User: The antibody Fv in question covers a mostly helical face of its target, where greasy and aromatic side chains lie among acidic ones. The target is the DUF7674 domain-containing protein from Zooshikella ganghwensis, and its sequence is: MSQSEFVYKLLSVCGGISSRWAGHLEFWEGEEAGHYNDMAVIVSYVVDSRVNNATDEFEVIFAIVEDAVNSSIRDTSELAIIGFLEGILLVGSHKGLTSKDFNDWLGVASNKSILELEQYFEGNT
The starting design, heavy chain (HC) and light chain (LC), is: VH: QVQLVQSGAEVKKPGSSVKVSCKVSGGSKFFGFINWVRQAPGQGLEWMGRIQPSSGDTNYAQKFQGRVTITADESTSTAYMELSSLRSEDTAVYYCARGAFFGLFLIWGQGTMVTVSS VL: DIQMTQSPSSLSASVGDRVTITCQASQDIGDQTNWYQHKPGKAPNLLISDAANLMTGVPSRFSGSGSGTHFTFTISSLQPEDIATYYCQHQRSASGATFGQGTKLEIK

Here is the predicted structure of the unmutated complex.
């Protein structure tokens, strides 16, 4: 699964993301945003969905993320870890969330990556 | 706890090159993006460039294009910045920083003083 | 490259004062501006991400706002330990990253 395919799969299961995505495309019109900027929009949507307890899509979203974390395509697994998982920790922290708020949906590889990523935040507190 | 540990201070002559190292230590498996930022005496912070070690992709500030080379060795978890054709104006503290997400510089190295004098 | 223009270049204020620093980007960067505190002999310290998001462990007297091309950073009640140089920095990945020239903050 390529980085583009990973982003596309996530967008396809985020049923409420279309207005955010349209705004994102308008902001970058005439330029490439890059997959990390694309992921930031998805992260914001997922964090806001968690804050509102709108988690019906999370089983599928986090299953796609787990597959990407386990991908043999290194650029894709790094985007899943540094883009998505690190993103939900950072953006979630601004809204009072922790990794525990996502535990019900984190796969084995995703949860292992989260534990390692938390060392970066620990080092900055 | 993740740390960025830089190589020691250097004294260089004009026209030479310097290569500063930045080692990621403390058990992290995720390198992300490594950025280089300098500060000359009495001056502000100046971004020089970055590398994504997993791909080798680099971006350089226009001011340093052609003089700076940023590399990484994932087997040693170490990034390098080499600055060539040194001038006295290149006297500065050089920092590496790990970018979270897109260049949020959460974790910084301790800095490396490079002095360029004749 | 995107240019970040900071104002003022230096500022002298008393303990308890409200301090405001501004930053202007040469083009629309959305909310992609960060604010750093830099004290002599130490590495820079990230205070605020994405214009307004206070980093964990940063005192609540620090705040940021803005979008597009105009951004502000505020210390609501200046403390002695806030003596530092403050930098805005854009993080738009396609253009790299650029710092403003800095604002040196001193206590009267």
């Amino acid at each position: 699964m390529s980085q583009s395919e990973f982003v596309y799969k996530l967008l396809s299961v985020c049923g409420g993301i279309s207005s955010r995505w349209a705004g994102h495309l308008e902001f970058w019109e005439g330029e490439e945003a890059g997959h990390y900027n694309d992921m930031a929009v998805i992260v914001s949507y997922v964090v806001d969905s968690r804050v509102n307890n709108a988690t019906d899509e999370f089983e599928v979203i986090f299953a796609i993320v787990e597959d990407a974390v386990n991908s043999s395509i290194r650029d894709t697994s790094e985007l899943a870890i540094i883009g998505f998982l690190e993103g939900i920790l950072l953006v979630g922290s601004h809204k009072g969330l922790t990794s525990k708020d996502f535990n019900d949906w984190l796969g084995v590889a995703s949860n292992k990556s989260i534990l390692e990523l938390e060392q970066y935040f620990e080092g900055n507190t | 706890q993740v740390q960025l540990v830089q190589s020691g201070a250097e004294v260089k002559k004009p026209g030479s090159s310097v290569k500063v190292s930045c080692k990621v230590s403390g058990g992290s498996k995720f390198f992300g993006f490594i950025n280089w930022v300098r500060q000359a005496p009495g001056q502000g912070l100046e971004w020089m460039g970055r590398i994504q070690p997993s791909s080798g992709d680099t971006n350089y500030a226009q001011k340093f294009q052609g003089r700076v080379t940023i590399t990484a060795d994932e087997s040693t978890s170490t990034a390098y910045m080499e600055l060539s054709s040194l001038r006295s104006e290149d006297t500065a503290v050089y920092y590496c920083a790990r970018g979270a997400f897109f260049g949020l510089f959460l974790i910084w190295g301790q800095g490396t003083m490079v002095t360029v004098s004749s | 490259d995107i240019q970040m223009t900071q104002s003022p270049s230096s500022l002298s204020a008393s303990v308890g004062d409200r301090v405001t620093i501004t930053c202007q980007a040469s083009q629309d960067i959305g909310d992609q501006t960060n604010w750093y505190q830099h004290k002599p002999g130490k590495a820079p310290n990230l205070l605020i991400s994405d214009a307004a998001n206070l980093m964990t462990g940063v005192p609540s007297r620090f705040s940021g706002s803005g979008s597009g091309t105009h951004f502000t950073f505020t210390i609501s009640s200046l403390q002695p330990e806030d003596i530092a140089t403050y930098y805005c920095q854009h993080q738009r990945s396609a253009s790299g990253a650029t710092f403003g020239q800095g604002t040196k903050l001193e206590i009267k």
How does that design hold on?

Model: Every structure and every outcome here comes from computation, and nothing has been measured. Residues are counted straight along each chain, not by an antibody numbering scheme.

In the model, the heavy chain does most of the work. HC F101 sits in CDR-H3 against the target's A40, G83 and G87, with HC F102 beside it on Y36 and N37. HC Q52 and HC S54, in CDR-H2, hydrogen-bond to the target's E78. Two salt bridges add charge pairing: HC R98 with the target's E86, and HC E74 with its R74. The light chain covers one edge, where LC N53 packs against H94 and LC R92 meets W28 and E31.

User: Take HC F102E in CDR-H3 together with LC N53K in CDR-L2. What happens to that mutant?

Model: The predicted effect is strongly negative, so the starting design remains the running best. HC F102 had packed on the target's Y36 and N37, and LC N53 on its H94. With both substitutions, the model no longer settles on a trustworthy arrangement. Trading an aromatic side chain for a charged one probably costs packing at Y36, but the pair was tried together, so neither change can be blamed alone.

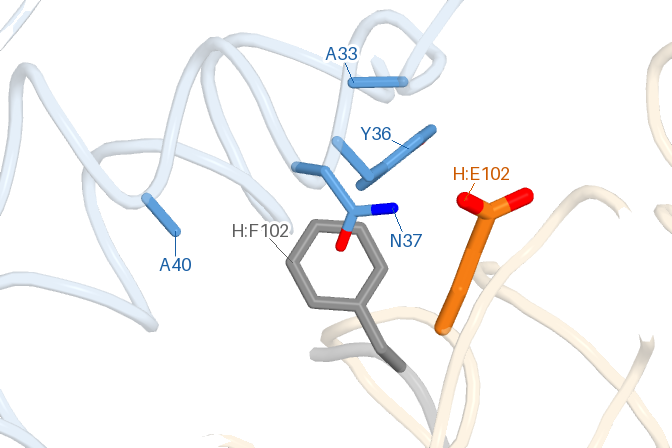
HC F102E near the target's A33, Y36, N37 and A40, with the old side chain in gray, the new one in orange and the target's residues in blue. Here and below, any dashes link polar atoms that lie close in one sampled model; the discussion ignores those that don't recur across predictions.

User: Now three at once on the starting design: HC F31I in CDR-H1, HC A100G in CDR-H3 and LC A94E in CDR-L3?

Model: This mutant is a far poorer predicted binder, and the starting design is kept. All three original residues only graze the target: HC F31 at Y120, HC A100 at E86, and LC A94 at W28 and E32. Afterwards the predicted pose is too uncertain to read contacts from. One plausible factor is that LC E94 brings a negative charge towards the target's acidic E32, though the trial doesn't separate the three.

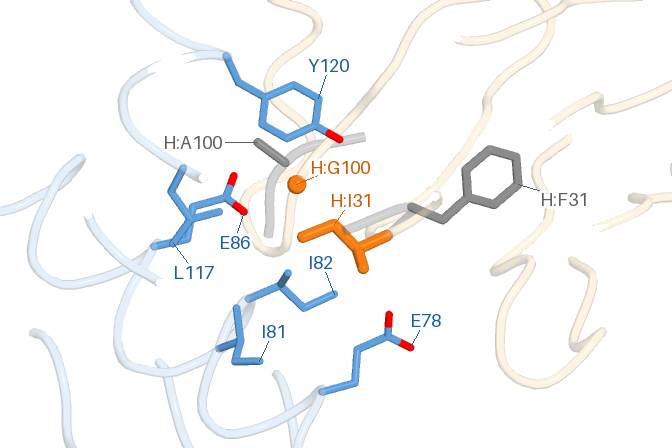
HC F31I and HC A100G near the target's E78, I81, I82, E86, L117 and Y120.

User: What if HC F31I is paired instead with HC S28E, also in CDR-H1, and HC F102M in CDR-H3?

Model: The modelled interaction gets stronger, and this mutant becomes the running best. The contacts don't make the reason obvious. HC S28 had a hydrogen bond to the target's Y120, and HC E28 has no steady contact. HC I31 has none either. HC M102 still packs on Y36 but no longer on N37, so a flexible, greasy side chain can evidently serve there. Nearby, HC I107 shifts from Y120 to F121, and LC M55 picks up H94. The gain belongs to the three substitutions as a set.

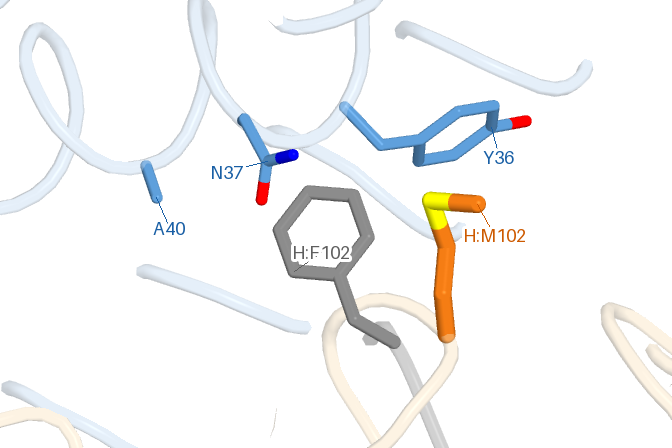
HC F102M near the target's Y36, N37 and A40.

User: On that running best, how do HC G27R and HC F30Y in CDR-H1 fare with HC S54N in CDR-H2?

Model: Badly: the modelled interaction becomes much weaker, and the running best is unchanged. There are gains, since HC R27 hydrogen-bonds to the target's Q119 and HC Y30 to its S77. Against them, HC F30's packing on E116, L117 and Y120 goes, as does its backbone hydrogen bond to Y120. HC N54 loses the hydrogen bond that HC S54 made to E78, and HC K29 loses its salt bridge with E116. The new polar contacts may not repay those losses, but which substitution does the damage is unresolved.

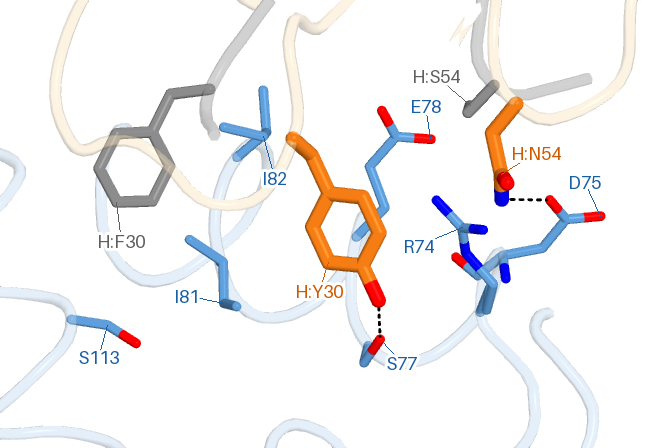
HC F30Y and HC S54N near the target's R74, D75, S77, E78, I81, I82 and S113.

User: And HC F101I in CDR-H3, combined with LC L54H in CDR-L2?

Model: That mutant is a far poorer predicted binder, so it is set aside. In the running best, HC F101 lies against the target's A40, G87, L90 and V91, while LC L54 only brushes H94. With both changes, no dependable placement of the binder emerges. Isoleucine is greasy but smaller than phenylalanine and not aromatic, so it probably fills this site less well. LC L54H could contribute too.

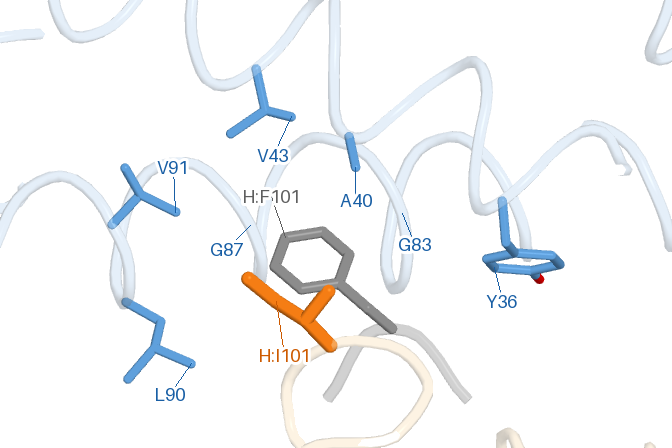
HC F101I near the target's Y36, A40, V43, G83, G87, L90 and V91.

User: Does leucine do any better at that position? Consider HC F101L with HC S55W in CDR-H2 and HC M102V in CDR-H3.

Model: The predicted effect is again strongly negative, and the running best stands. Before the change, HC F101 fills the same greasy patch, HC M102 packs on the target's Y36, and HC S55 sits at the margin near D75. Afterwards the model gives no reliable pose. Leucine, like isoleucine, lacks the ring and bulk of phenylalanine, which fits the idea that this patch prefers an aromatic. Still, HC W55 and the shorter HC V102 came along, so the evidence is suggestive only.

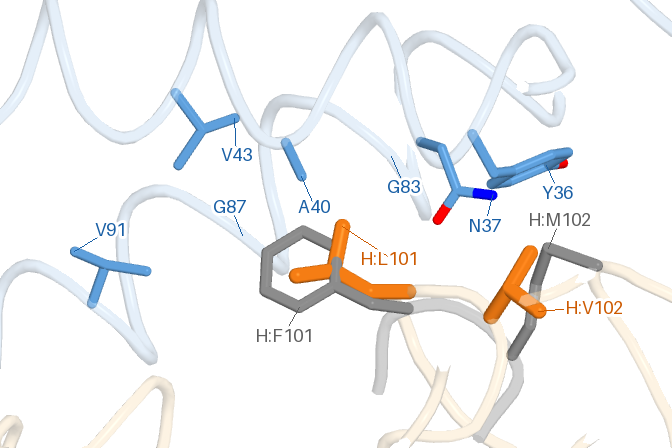
HC F101L and HC M102V near the target's Y36, N37, A40, V43, G83, G87 and V91.

User: Here is a single substitution, HC Q52D in CDR-H2. What does it do?

Model: It makes a far poorer predicted binder, and the running best is retained. HC Q52 hydrogen-bonds to the target's Y36 and E78. With aspartate there, the predicted complex loses its definition. The likely reason is charge: glutamine is neutral, whereas aspartate would place a negative charge near the acidic E78. This time no companion change clouds the result.

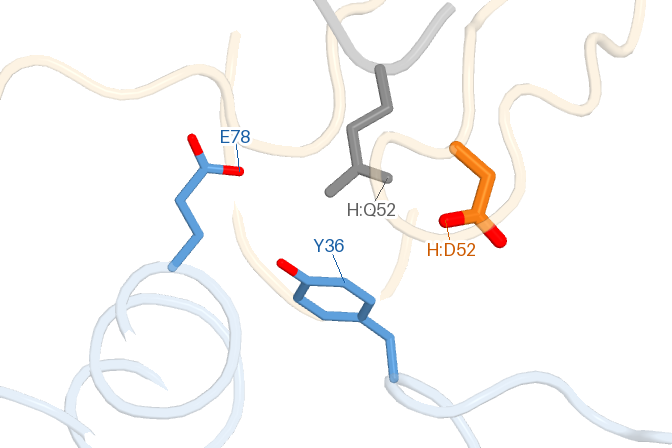
HC Q52D near the target's Y36 and E78.

User: On the light chain, what about LC R92T in CDR-L3?

Model: The modelled interaction gets much weaker, and the running best doesn't change. LC R92 packs on the target's F27 and W28, while LC T92 has no steady contact with the target. Other contacts move as well: HC F30 leaves Y120, HC I107 swaps F121 for Y120, and LC M55 lets go of H94. The lost arginine contacts may matter, but the model doesn't show that they account for so large a drop.

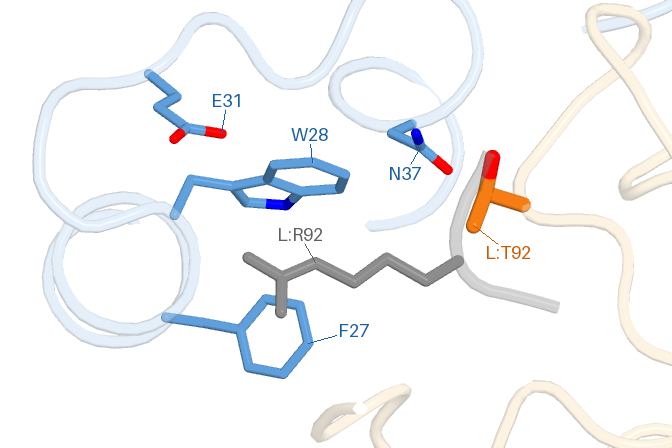
LC R92T near the target's F27, W28, E31 and N37.

User: HC G32L puts a larger side chain in CDR-H1. Does the extra grease help?

Model: No, the predicted effect is strongly negative, and the running best holds. HC G32 merely skims the target's E78 and I82, and HC L32 does pack on Y36 and I82. Yet HC F30 loses its backbone hydrogen bond to Y120, and HC Q52 loses its hydrogen bond to Y36. The added bulk probably disturbs its neighbours more than its own packing repays.

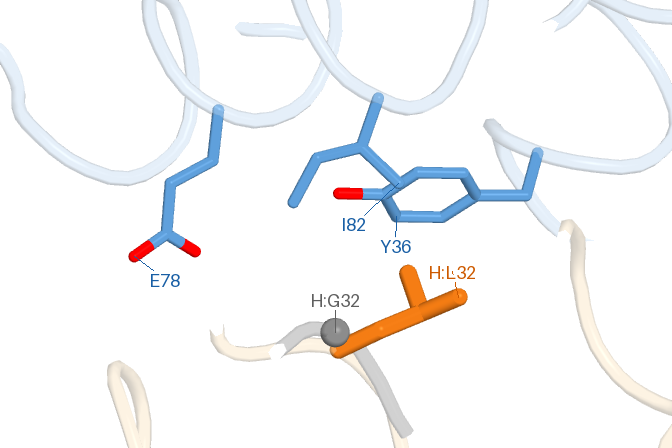
HC G32L near the target's Y36, E78 and I82.

User: HC A100G comes up again, this time with LC D31T in CDR-L1. How does this mutant compare?

Model: It is a better predicted binder and takes over as the running best. HC G100 still only grazes the target, near I82 and E86, but its neighbour HC F101 gains packing and a backbone hydrogen bond at E86. HC V2 gains packing on Q119, while HC K29 gives up its salt bridge with E116. The smaller glycine may let HC F101 settle more closely. LC 31 has no steady target contact before or after, though its share of the gain can't be excluded.

HC I31 and HC G100 now both sit in the running best, so neither is harmful in every setting. That adds some suspicion to LC A94E in the earlier mutant that carried all three.

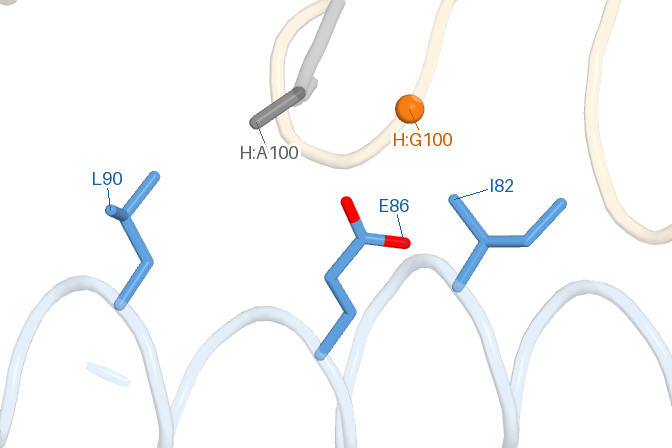
HC A100G near the target's I82, E86 and L90.

User: With that as the base, what do LC N53D and LC R92P do together?

Model: Essentially nothing: the predicted effect is neutral, and the running best is kept. LC D53 still packs on the target's H94, as LC N53 did. LC P92 loses both the packing on W28 and the salt bridge with E31, yet the prediction hardly moves. That sits awkwardly beside the large drop with LC R92T. The two were tried on different backgrounds, and the contacts don't explain the difference.

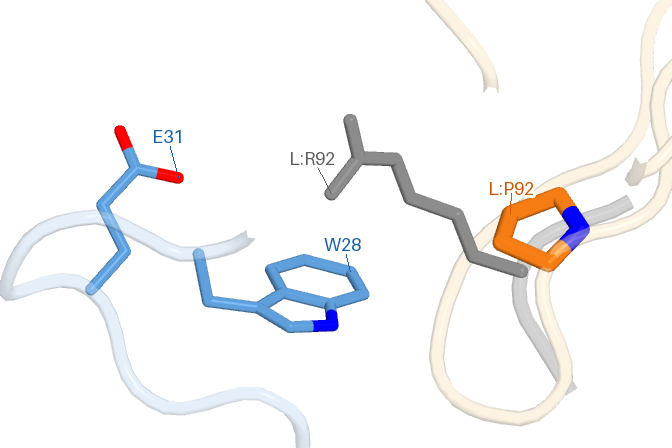
LC R92P near the target's W28 and E31.

User: And LC G96T, also in CDR-L3?

Model: The predicted effect is positive, and this mutant becomes the running best. Neither LC G96 nor LC T96 has a steady contact with the target. The one visible gain is nearby, where LC A94 now packs on the target's Y36. Any benefit is therefore probably indirect, and the contacts say little more.

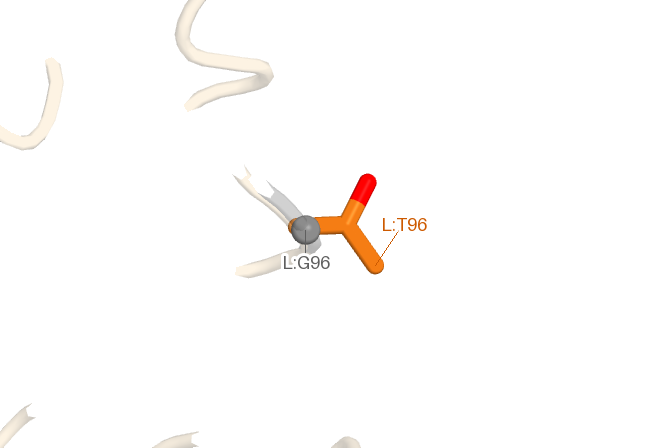
LC G96T, with no target residue close enough to be drawn.

User: What does LC N53D do on its own, on this newer background?

Model: It leaves the modelled interaction about as strong as before, so the running best stays put. Asparagine and aspartate both pack on the target's H94. The two are similar in size, which may be why the swap matters so little.

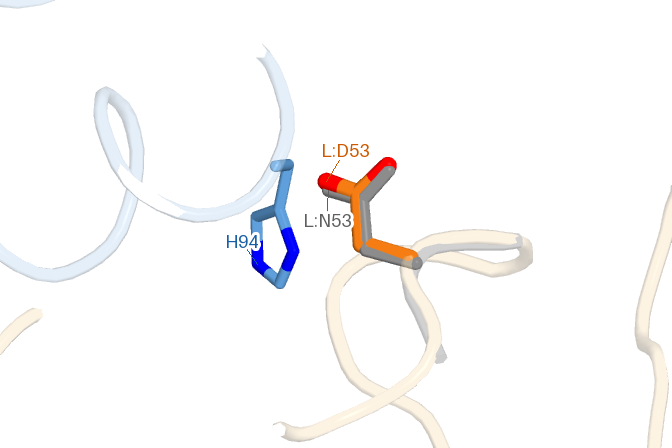
LC N53D near the target's H94.

User: Now HC G100D, which gives the small CDR-H3 position an acidic side chain?

Model: This mutant is a far poorer predicted binder, and the running best is unchanged. HC D100 lies close to the target's E86, so two negative charges face each other, which is the likeliest reason for the drop. HC V2 also loses its contacts with Q119. HC K29 regains a salt bridge with E116 and HC F30 packs on I81 and I82, but these gains evidently don't compensate.

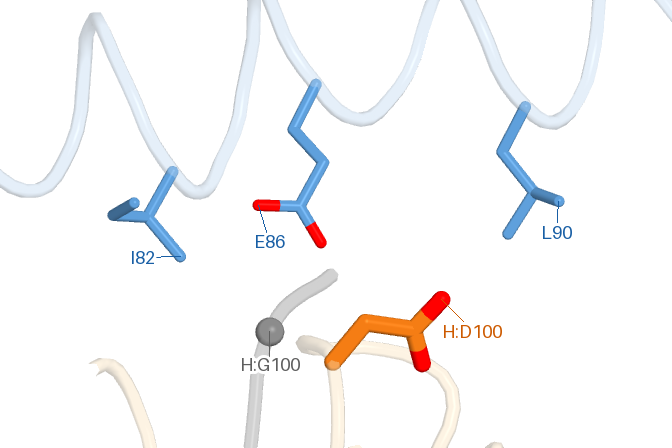
HC G100D near the target's I82, E86 and L90.

User: Which design is best overall, then?

Model: The one carrying HC S28E, F31I, A100G and F102M with LC D31T and G96T. It is predicted to be a far better binder than the starting design, and its sequence is: VH: QVQLVQSGAEVKKPGSSVKVSCKVSGGEKFIGFINWVRQAPGQGLEWMGRIQPSSGDTNYAQKFQGRVTITADESTSTAYMELSSLRSEDTAVYYCARGGFMGLFLIWGQGTMVTVSS VL: DIQMTQSPSSLSASVGDRVTITCQASQDIGTQTNWYQHKPGKAPNLLISDAANLMTGVPSRFSGSGSGTHFTFTISSLQPEDIATYYCQHQRSASTATFGQGTKLEIK

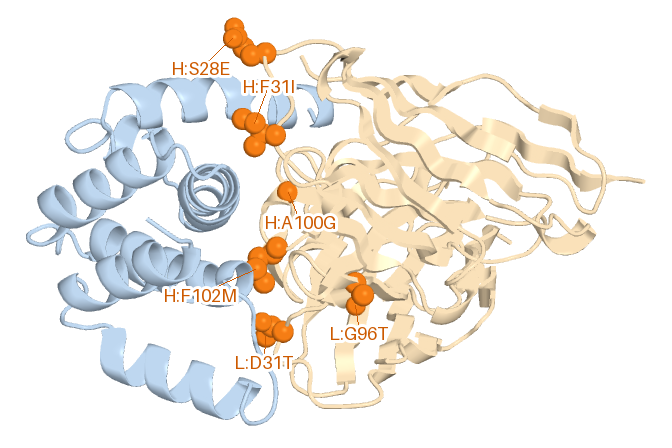
The whole final complex, with the target in pale blue, the binder in pale orange and the side chains that differ from the start as orange spheres.

User: So what does this target want from a binder?

Model: The predictions favor a large aromatic at HC 101, filling the greasy patch formed by the target's A40, G83, G87, L90 and V91. Isoleucine and leucine both appear in much poorer mutants, though never alone. Beside it, HC 100 should stay small and uncharged, because aspartate there meets the target's E86.

HC 52 suits a neutral polar side chain that can hydrogen-bond to E78, and aspartate fails there by itself. HC S54 makes a similar bond and is worth keeping, though its only replacement, asparagine, came with other changes. HC 32 favors glycine over leucine. At HC 102, methionine belongs to the best design, while glutamate and valine appear only in poorer combinations.

The salt bridges from HC R98 to E86 and from HC E74 to R74 persist in the final model, but no substitution tested them. On the light chain, LC 53 accepts asparagine or aspartate against H94. LC 92 stays unsettled: arginine is the safe choice, proline is tolerated alongside LC N53D, and threonine is much poorer on an earlier background.

Above all, the predictions advise against adding negative charge near the target's E78 and E86, and against trading a well-packed aromatic for a new contact at the edge.